User: The target is a tetratricopeptide repeat protein from Bacillus halotolerans: MKKGLQDAFKIGKKYLIATFHMNLGIVYRSVGQYDLSIQNLMKALQVFQEEKHIFKSKTLFNLFHVLAQKGEMNKALLYFEQGSAIVLRNNDYEYQAKFKLLKGLYFPMKMFL

The starting antibody Fv is: VH: DVQLQESGPSLVKPSQTLSLTCSVTGDSILYLSSSWIRKFPGNRLEYMGFVFSDGSTFYNPSLKSRISITRDTSKNQYYLDLNSVTTEDTATYYCANLLDGYWGQGTLVTVSA VL: DIVLTQSPATLSVTPGNSVSLSCRASQSVEDLLHWYQQKSHESPRLLIKYATTLVSGIPSRFSGSGSGTDFTLSINSVETEDFGMYFCQQLYPLLRTFGGGTKLEIK

Modelled complex:
């Protein structure tokens, strides 16, 4: 009983810290600090991916966004591949639209291939 | 579990179009991405092209003018068309989800007069 | 193109001994690398994802290490069922590339 509650509190703290990193990553992107944005988003993704948290797709979207803005197009598309599948499966119409719009902005077609 | 199965002709004449089908079970291709890969005699693997879950495609530049990858989400199938084949296109052809590492069994296609 | 160079091309080993297989990338792929096993007449089987993560159902004698440009697949105490081809794959979507493979064979 006591160990189960301690484990639950540790997991809750882990998610709170990860959510802070995700939000800080979003703010760093908005002010043009792309490397700090990616660093924080990757910390959040590690937690949300490992625990299959609902914020995984939002974190992937923000990684896609900041990597596209930084010009790291190949890695940006990796996060698009992962995140767009999740939001389609979950019927997340808001983020489906966000992924589609952002992809069209930075990747206006079947591109440089 | 996701399963992929290639099908199509095993013999194609030079200058014709090679057409293959990848049938997917265990998940909807609405939520998946897929690639076509070929293995030449001598075991060299070549990435041919890729389709994202949103239906957009990328092709290996060496094949861009000859290759087309399409899908039919109602049949849960991907298709490969490779135009104007030569004997150098003789290979085992695979469809795969390379992000998650699911591969079909492969189908040998021989291009011979 | 990101070139993946695997070495050795062939590795002969007596069952029970341990081996390491090398994959080197021409530029950093970070941890975006998969390892596969392919036995004769079978489809490729994913062993290690993202350089170090053992896939569920793969025996614990398999492990992956490395990041950036240098990657290693290790097999502790090789068993007879482990003989076959091993190849690496990098995950960047615009042009995914593969190593030339290492054939693991009985000594």

Where do they meet?

Reply: On a helical face of the target. Every structure and binding outcome here is predicted, not measured. Numbering is sequential along each chain; binder residues are marked heavy or light, and unmarked ones are the target's.

Heavy-chain loops cover L77 through R89 and reach K103, while light CDR-L3 lies against N74, K75, L77 and L78. Between them, E81 pairs with heavy S33 and light R96. Each round is compared with the parent, the best design so far.

User: Suppose heavy S53T, light Y92D and light P93E were introduced. What would happen to binding?

Reply: It would likely weaken sharply. No reliable pose emerges. Light Y92 and P93 cover N74, K75, L77 and L78 in the parent, so two acids may be poor substitutes for those rings here.

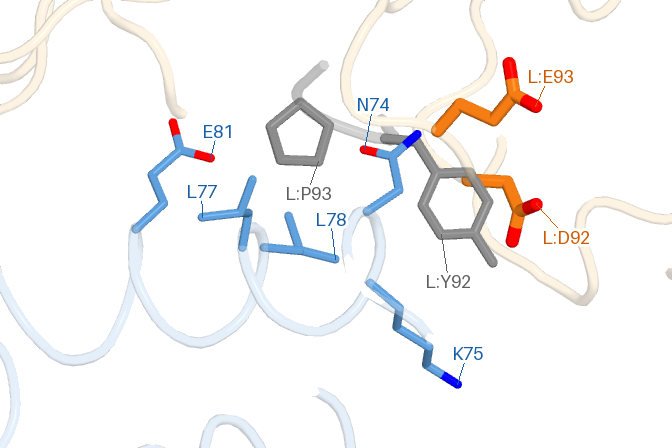
Light P93E and Y92D, overlaid on the parent's pose near N74, K75, L77 and L78, with old side chains gray, new ones orange and target residues blue. Dashes in these pictures mark polar contacts in a single prediction; the text follows the consensus of the predictions, so the two can differ.

User: If the binder carried heavy S34A and light P93E, would binding get stronger?

Reply: No, it is predicted to weaken. Light E93 gives up proline's packing and only grazes N74, and light Y92 and L94 lose contacts with N74 too. Heavy 34 makes no stable contact either way, which suggests the trouble lies in CDR-L3.

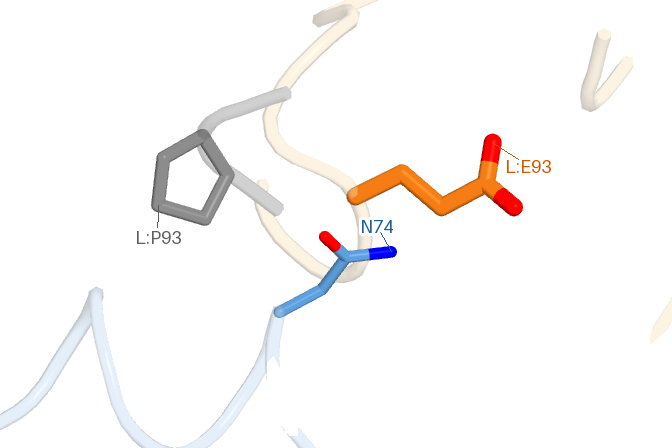
Light P93E beside N74, with the parent overlaid on the new pose.

User: Indicate whether heavy D54H with light Y92G and P93L raises, lowers or preserves binding.

Reply: It lowers predicted binding greatly, leaving no trustworthy pose. Histidine removes the acid that pairs with K103, while losing both light-chain rings may loosen CDR-L3.

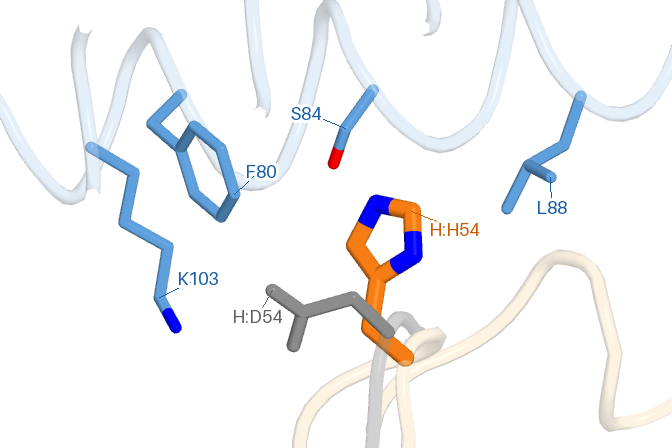
Heavy D54H near F80 and K103.

User: Say we engineered in heavy S53T and light Y92D. Gain, loss or no real change?

Reply: A large predicted loss. Heavy T53 keeps the hydrogen bond to S84 and adds packing on A85 and L88. But light D92 merely brushes N74, where tyrosine lay against N74 and K75. Light L94's backbone bond to N74 and heavy F58's contact with M111 also go, plausibly outweighing the added packing.

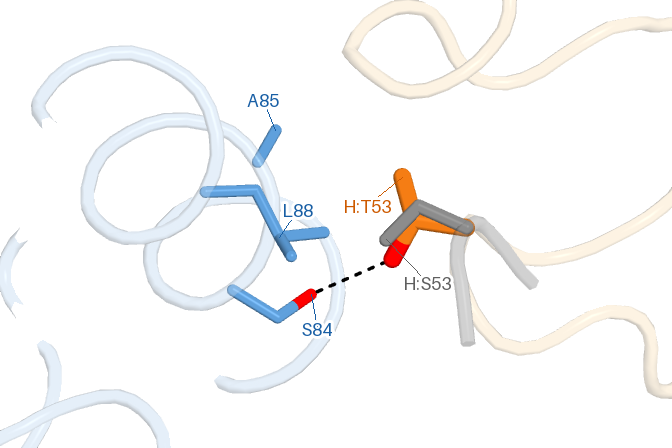
Heavy S53T with S84, A85 and L88.

User: True or false: heavy Y31S and L32F with light L94Y strengthen binding.

Reply: False; modelled binding gets much weaker, and the pose is uncertain. Serine cannot cover L88 and R89 as heavy Y31 does, and tyrosine may crowd light L94's place by N74 and L77. Heavy L32 has little contact to lose.

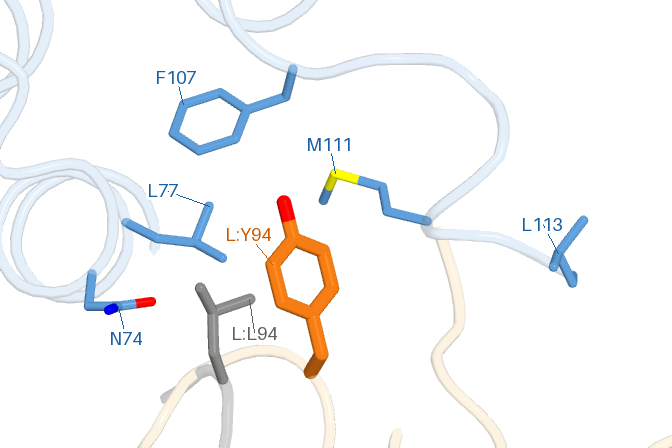
Light L94Y near N74, L77 and L113.

User: State how heavy F50L, heavy S53T and light P93E alter the interaction.

Reply: The predicted interaction is enhanced, and this becomes the parent. The pose shifts: heavy L50 still rests on E81, heavy T53 adds A85 and L88 to its S84 bond, and light Y92 gains a hydrogen bond to K75. Light E93 has no lasting contact. The other two mutations have appeared in weaker designs, so the smaller heavy L50 may let them fit, though it is not tested alone.

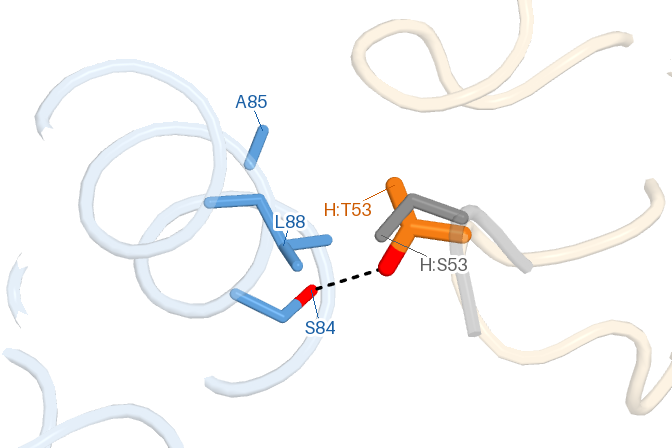
Heavy S53T against S84, A85 and L88.

User: Suppose heavy Y31S, heavy L50F and light E30R were introduced. What would happen?

Reply: Binding would probably fall steeply, with no dependable pose. Heavy Y31's ring is again taken from L88 and R89, bulk returns beside E81, and light 30, which only skims M42, reverses charge. Any of these could contribute.

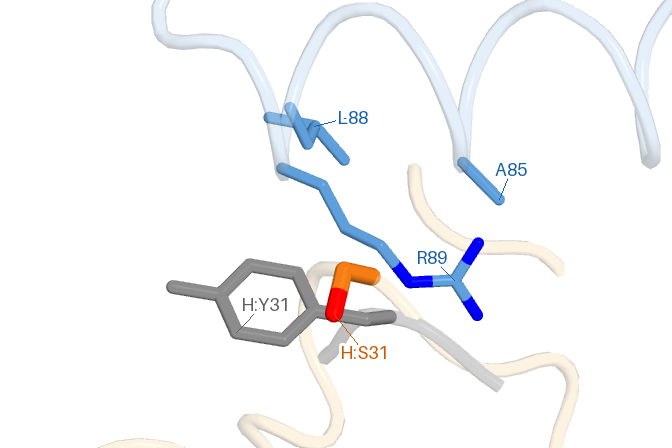
Heavy Y31S near L88 and R89.

User: With heavy D27S, heavy D100E and light Y92D, would binding get stronger?

Reply: No, it is expected to stay about the same, so the parent stays. Heavy 27 loses its salt bridge to R89, while light D92 forms one with K75 in place of tyrosine's hydrogen bond and packing. Heavy 100 no longer sits near the like-charged E51, and heavy Y31 gains a backbone bond to R89. These changes may cancel.

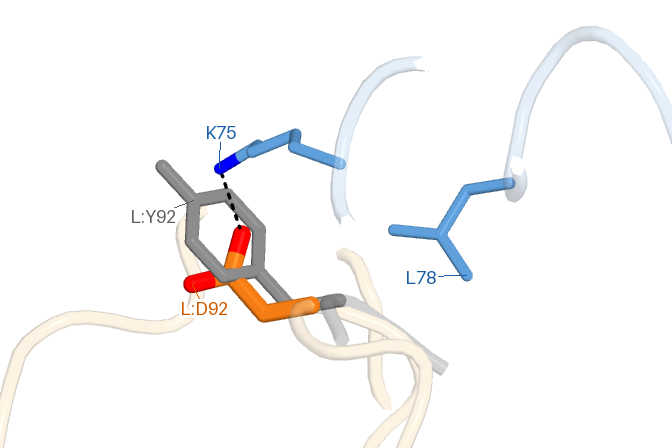
Light Y92D beside K75 and L78.

User: Do heavy D54E and light L94R raise, lower or preserve binding?

Reply: They lower it substantially in the prediction. Heavy E54 keeps F80 and K103, and light R94 hydrogen-bonds to N74 while still touching L77. Light Y92's bond to K75 and heavy T53's contact with L88 vanish, but the contacts hardly explain so large a drop.

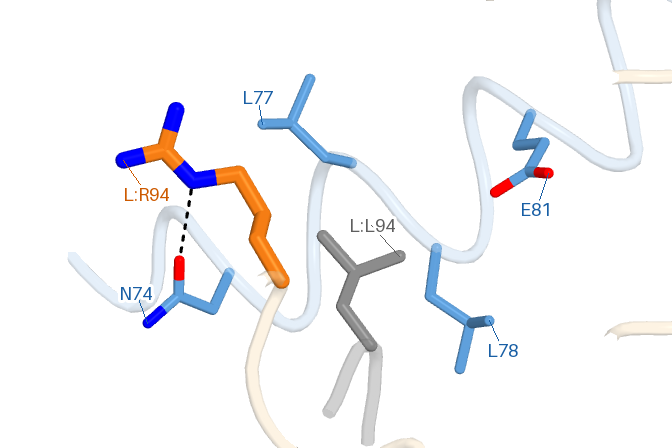
Light L94R near N74 and L77.

User: Say we made heavy T57L and light Y92V. Gain, loss or no change?

Reply: A predicted loss. Valine cannot hydrogen-bond to K75 and hardly reaches it. Heavy 57 has no stable contact before or after, so leaving that lysine unpartnered is the likelier cause.

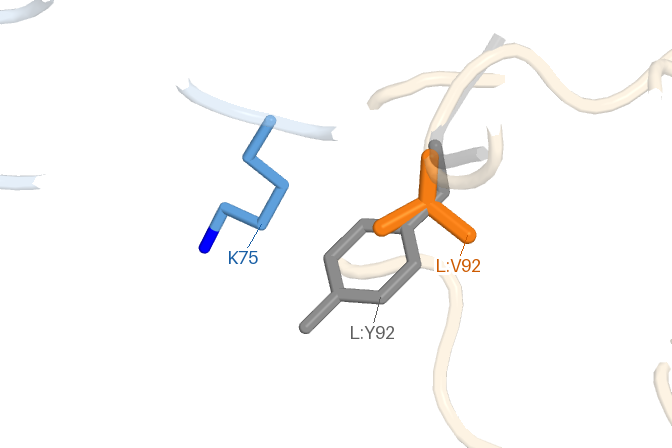
Light Y92V beside K75, with the parent overlaid on the new pose.

User: True or false: light D31K and Y92D strengthen binding.

Reply: True, predicted binding improves, and both carry forward. Light D92 replaces tyrosine's hydrogen bond with a salt bridge to K75, this time with heavy D27 retained, and heavy T53 packs against S84. Light K31 makes no steady contact, though it may help by offsetting the added negative charge.

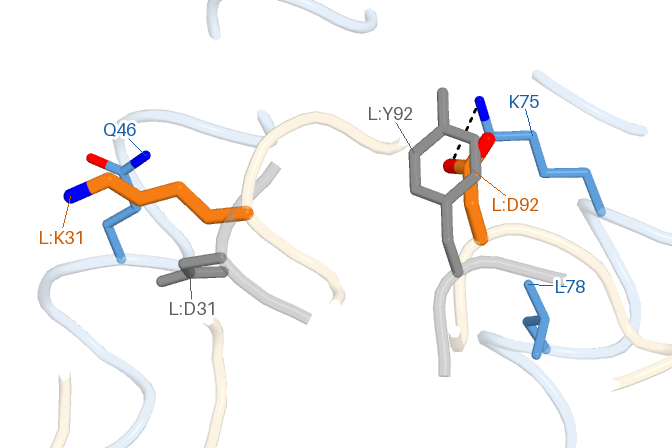
Light Y92D and D31K with Q46, K75 and L78.

User: How do heavy S33A, heavy L50V and light Y50W alter the interaction?

Reply: It is greatly diminished in the model. Heavy A33 cannot hydrogen-bond to E81, heavy V50 falls short of it, and light W50 trades packing on Q49 for glancing contacts. The pose shifts, taking heavy F52 off L77 and F80. New light-chain contacts with K75 and L78 apparently cannot compensate.

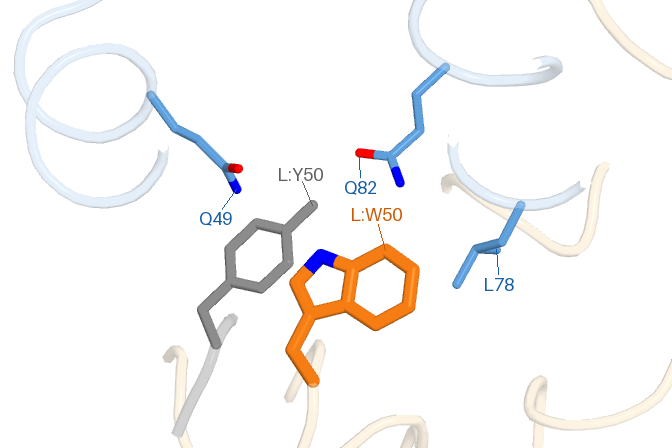
Light Y50W near Q49, L78 and Q82.

User: Suppose heavy L50F, heavy T53L and light V29L were introduced. What then?

Reply: Binding would likely weaken considerably. Heavy L53 packs broadly and makes a backbone bond to E81, but lacks the hydroxyl that bonds to S84, which may matter more. Heavy F50 still meets E81, light 29 stays off the target, and light L94 loses L78.

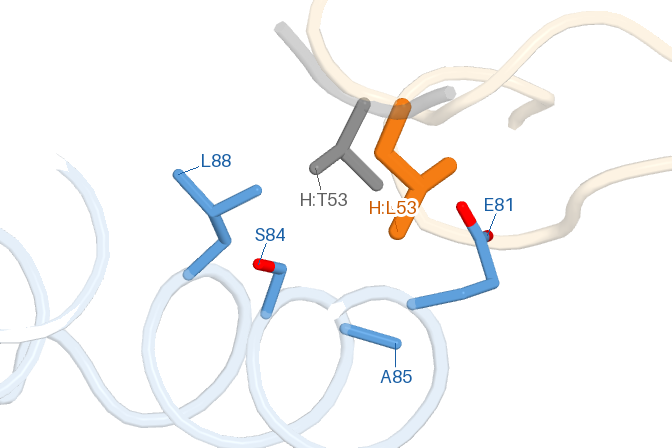
Heavy T53L with E81, S84, A85 and L88.

User: If the binder carried heavy T53P and light E93G, would it bind more strongly?

Reply: No, it is predicted to bind far more weakly, despite added light-chain contacts with K75 and L78. Proline loses the S84 bond and the L88 contact, while light 93 remains marginal. Both mutations could also disturb their loops, proline by restricting the backbone and glycine by freeing it.

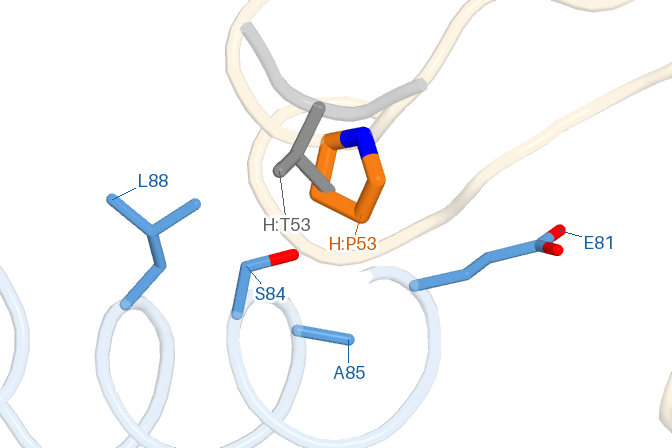
Heavy T53P among E81, S84, A85 and L88.

User: Indicate whether heavy F52V with light Y50H raises, lowers or preserves binding.

Reply: It lowers predicted binding. Valine keeps F80 and E81 but cannot reach L77 as the ring does. Light H50 adds a hydrogen bond to Q49, seemingly too little to repay that hydrophobic contact.

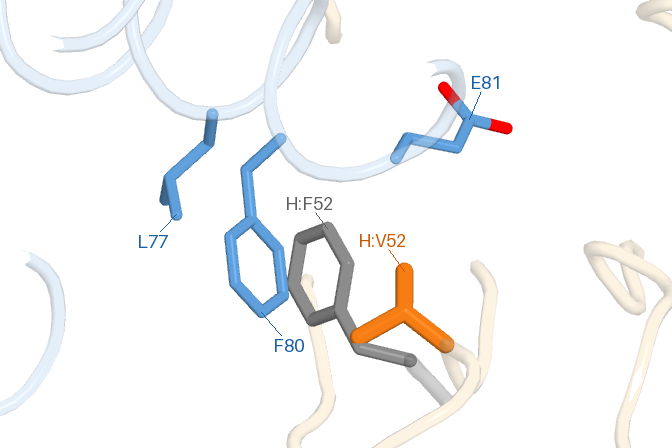
Heavy F52V against L77, F80 and E81.

User: Say we engineered in heavy S33P, D54T and S56L. Gain, loss or neither?

Reply: A severe predicted loss, with no credible pose. The mutations remove a hydroxyl that bonds to E81 and both partners of K103, probably stranding those charges.

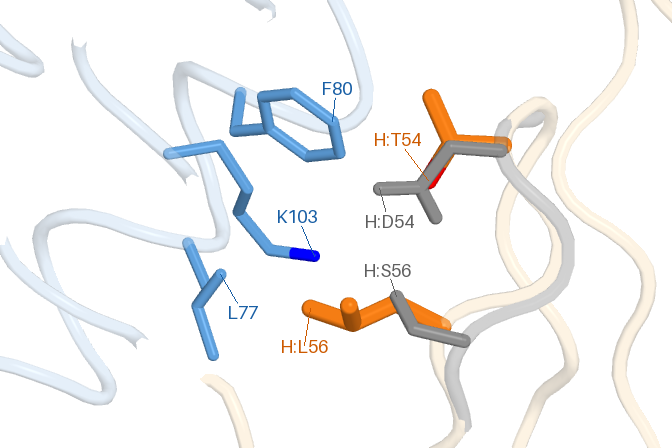
Heavy D54T and S56L, overlaid on the parent's pose near F80 and K103.

User: True or false: heavy T53L, heavy F58Y and light D92Y strengthen binding.

Reply: False; computed binding gets much weaker. Heavy L53 again packs without bonding to S84, and light Y92 exchanges the K75 salt bridge for a hydrogen bond and packing. Heavy Y58 only grazes N74, as phenylalanine does. The two lost polar interactions are the likely cost.

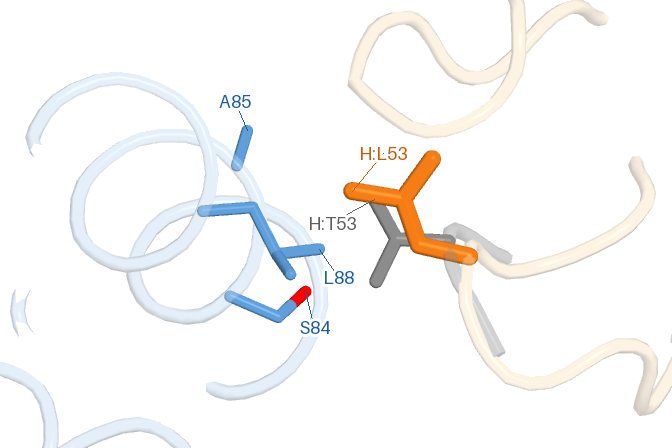
Heavy T53L beside S84, A85 and L88.

User: State how heavy F58Y, light V55E and light L91V alter the interaction.

Reply: It is predicted to be enhanced, and all three are kept. Heavy Y58's hydroxyl now bonds to N74, as does light L94's backbone, and light E93 packs there too, although heavy T53 loses some packing. Light E55 has no stable contact and light V91 still just brushes L78. The network around N74 plausibly explains the gain, but no mutation is isolated.

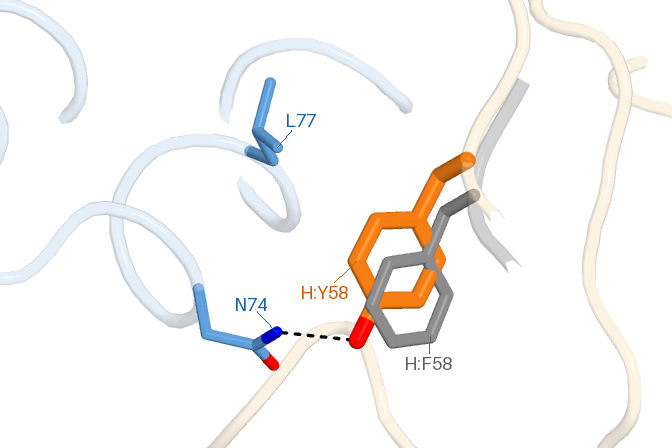
Heavy F58Y with N74 and L77.

User: Which design is best overall?

Reply: That last one, with a confidently modelled interface and predicted binding far better than the start. It carries heavy F50L, S53T and F58Y, and light D31K, V55E, L91V, Y92D and P93E: VH: DVQLQESGPSLVKPSQTLSLTCSVTGDSILYLSSSWIRKFPGNRLEYMGLVFTDGSTYYNPSLKSRISITRDTSKNQYYLDLNSVTTEDTATYYCANLLDGYWGQGTLVTVSA VL: DIVLTQSPATLSVTPGNSVSLSCRASQSVEKLLHWYQQKSHESPRLLIKYATTLESGIPSRFSGSGSGTDFTLSINSVETEDFGMYFCQQVDELLRTFGGGTKLEIK

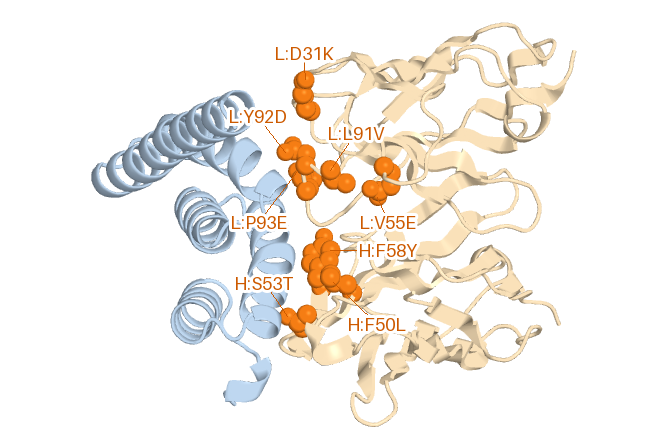
The final complex, target pale blue and binder pale orange, with side chains that differ from the start as orange spheres.

User: What does this target want from a binder?

Reply: The predictions favor polar partners around a hydrophobic centre. E81 takes a hydroxyl at heavy 33 and arginine at light 96, with leucine at heavy 50 alongside. Aromatic rings at heavy 52 and 31 cover L77 and F80, and L88 and R89, respectively. S84 suits a small hydroxyl-bearing residue at heavy 53. Aspartates at heavy 27, heavy 54 and light 92 meet R89, K103 and K75, the last only once the pose has shifted. N74 takes hydrogen bonds from heavy Y58 and the CDR-L3 backbone.

They disfavor shrinking those rings, placing leucine or proline at heavy 53, replacing light L94 with tyrosine or arginine, and stripping the partners of E81 or K103. Since every round combines mutations, these preferences are inferences, and one mutation can fare differently with different neighbours.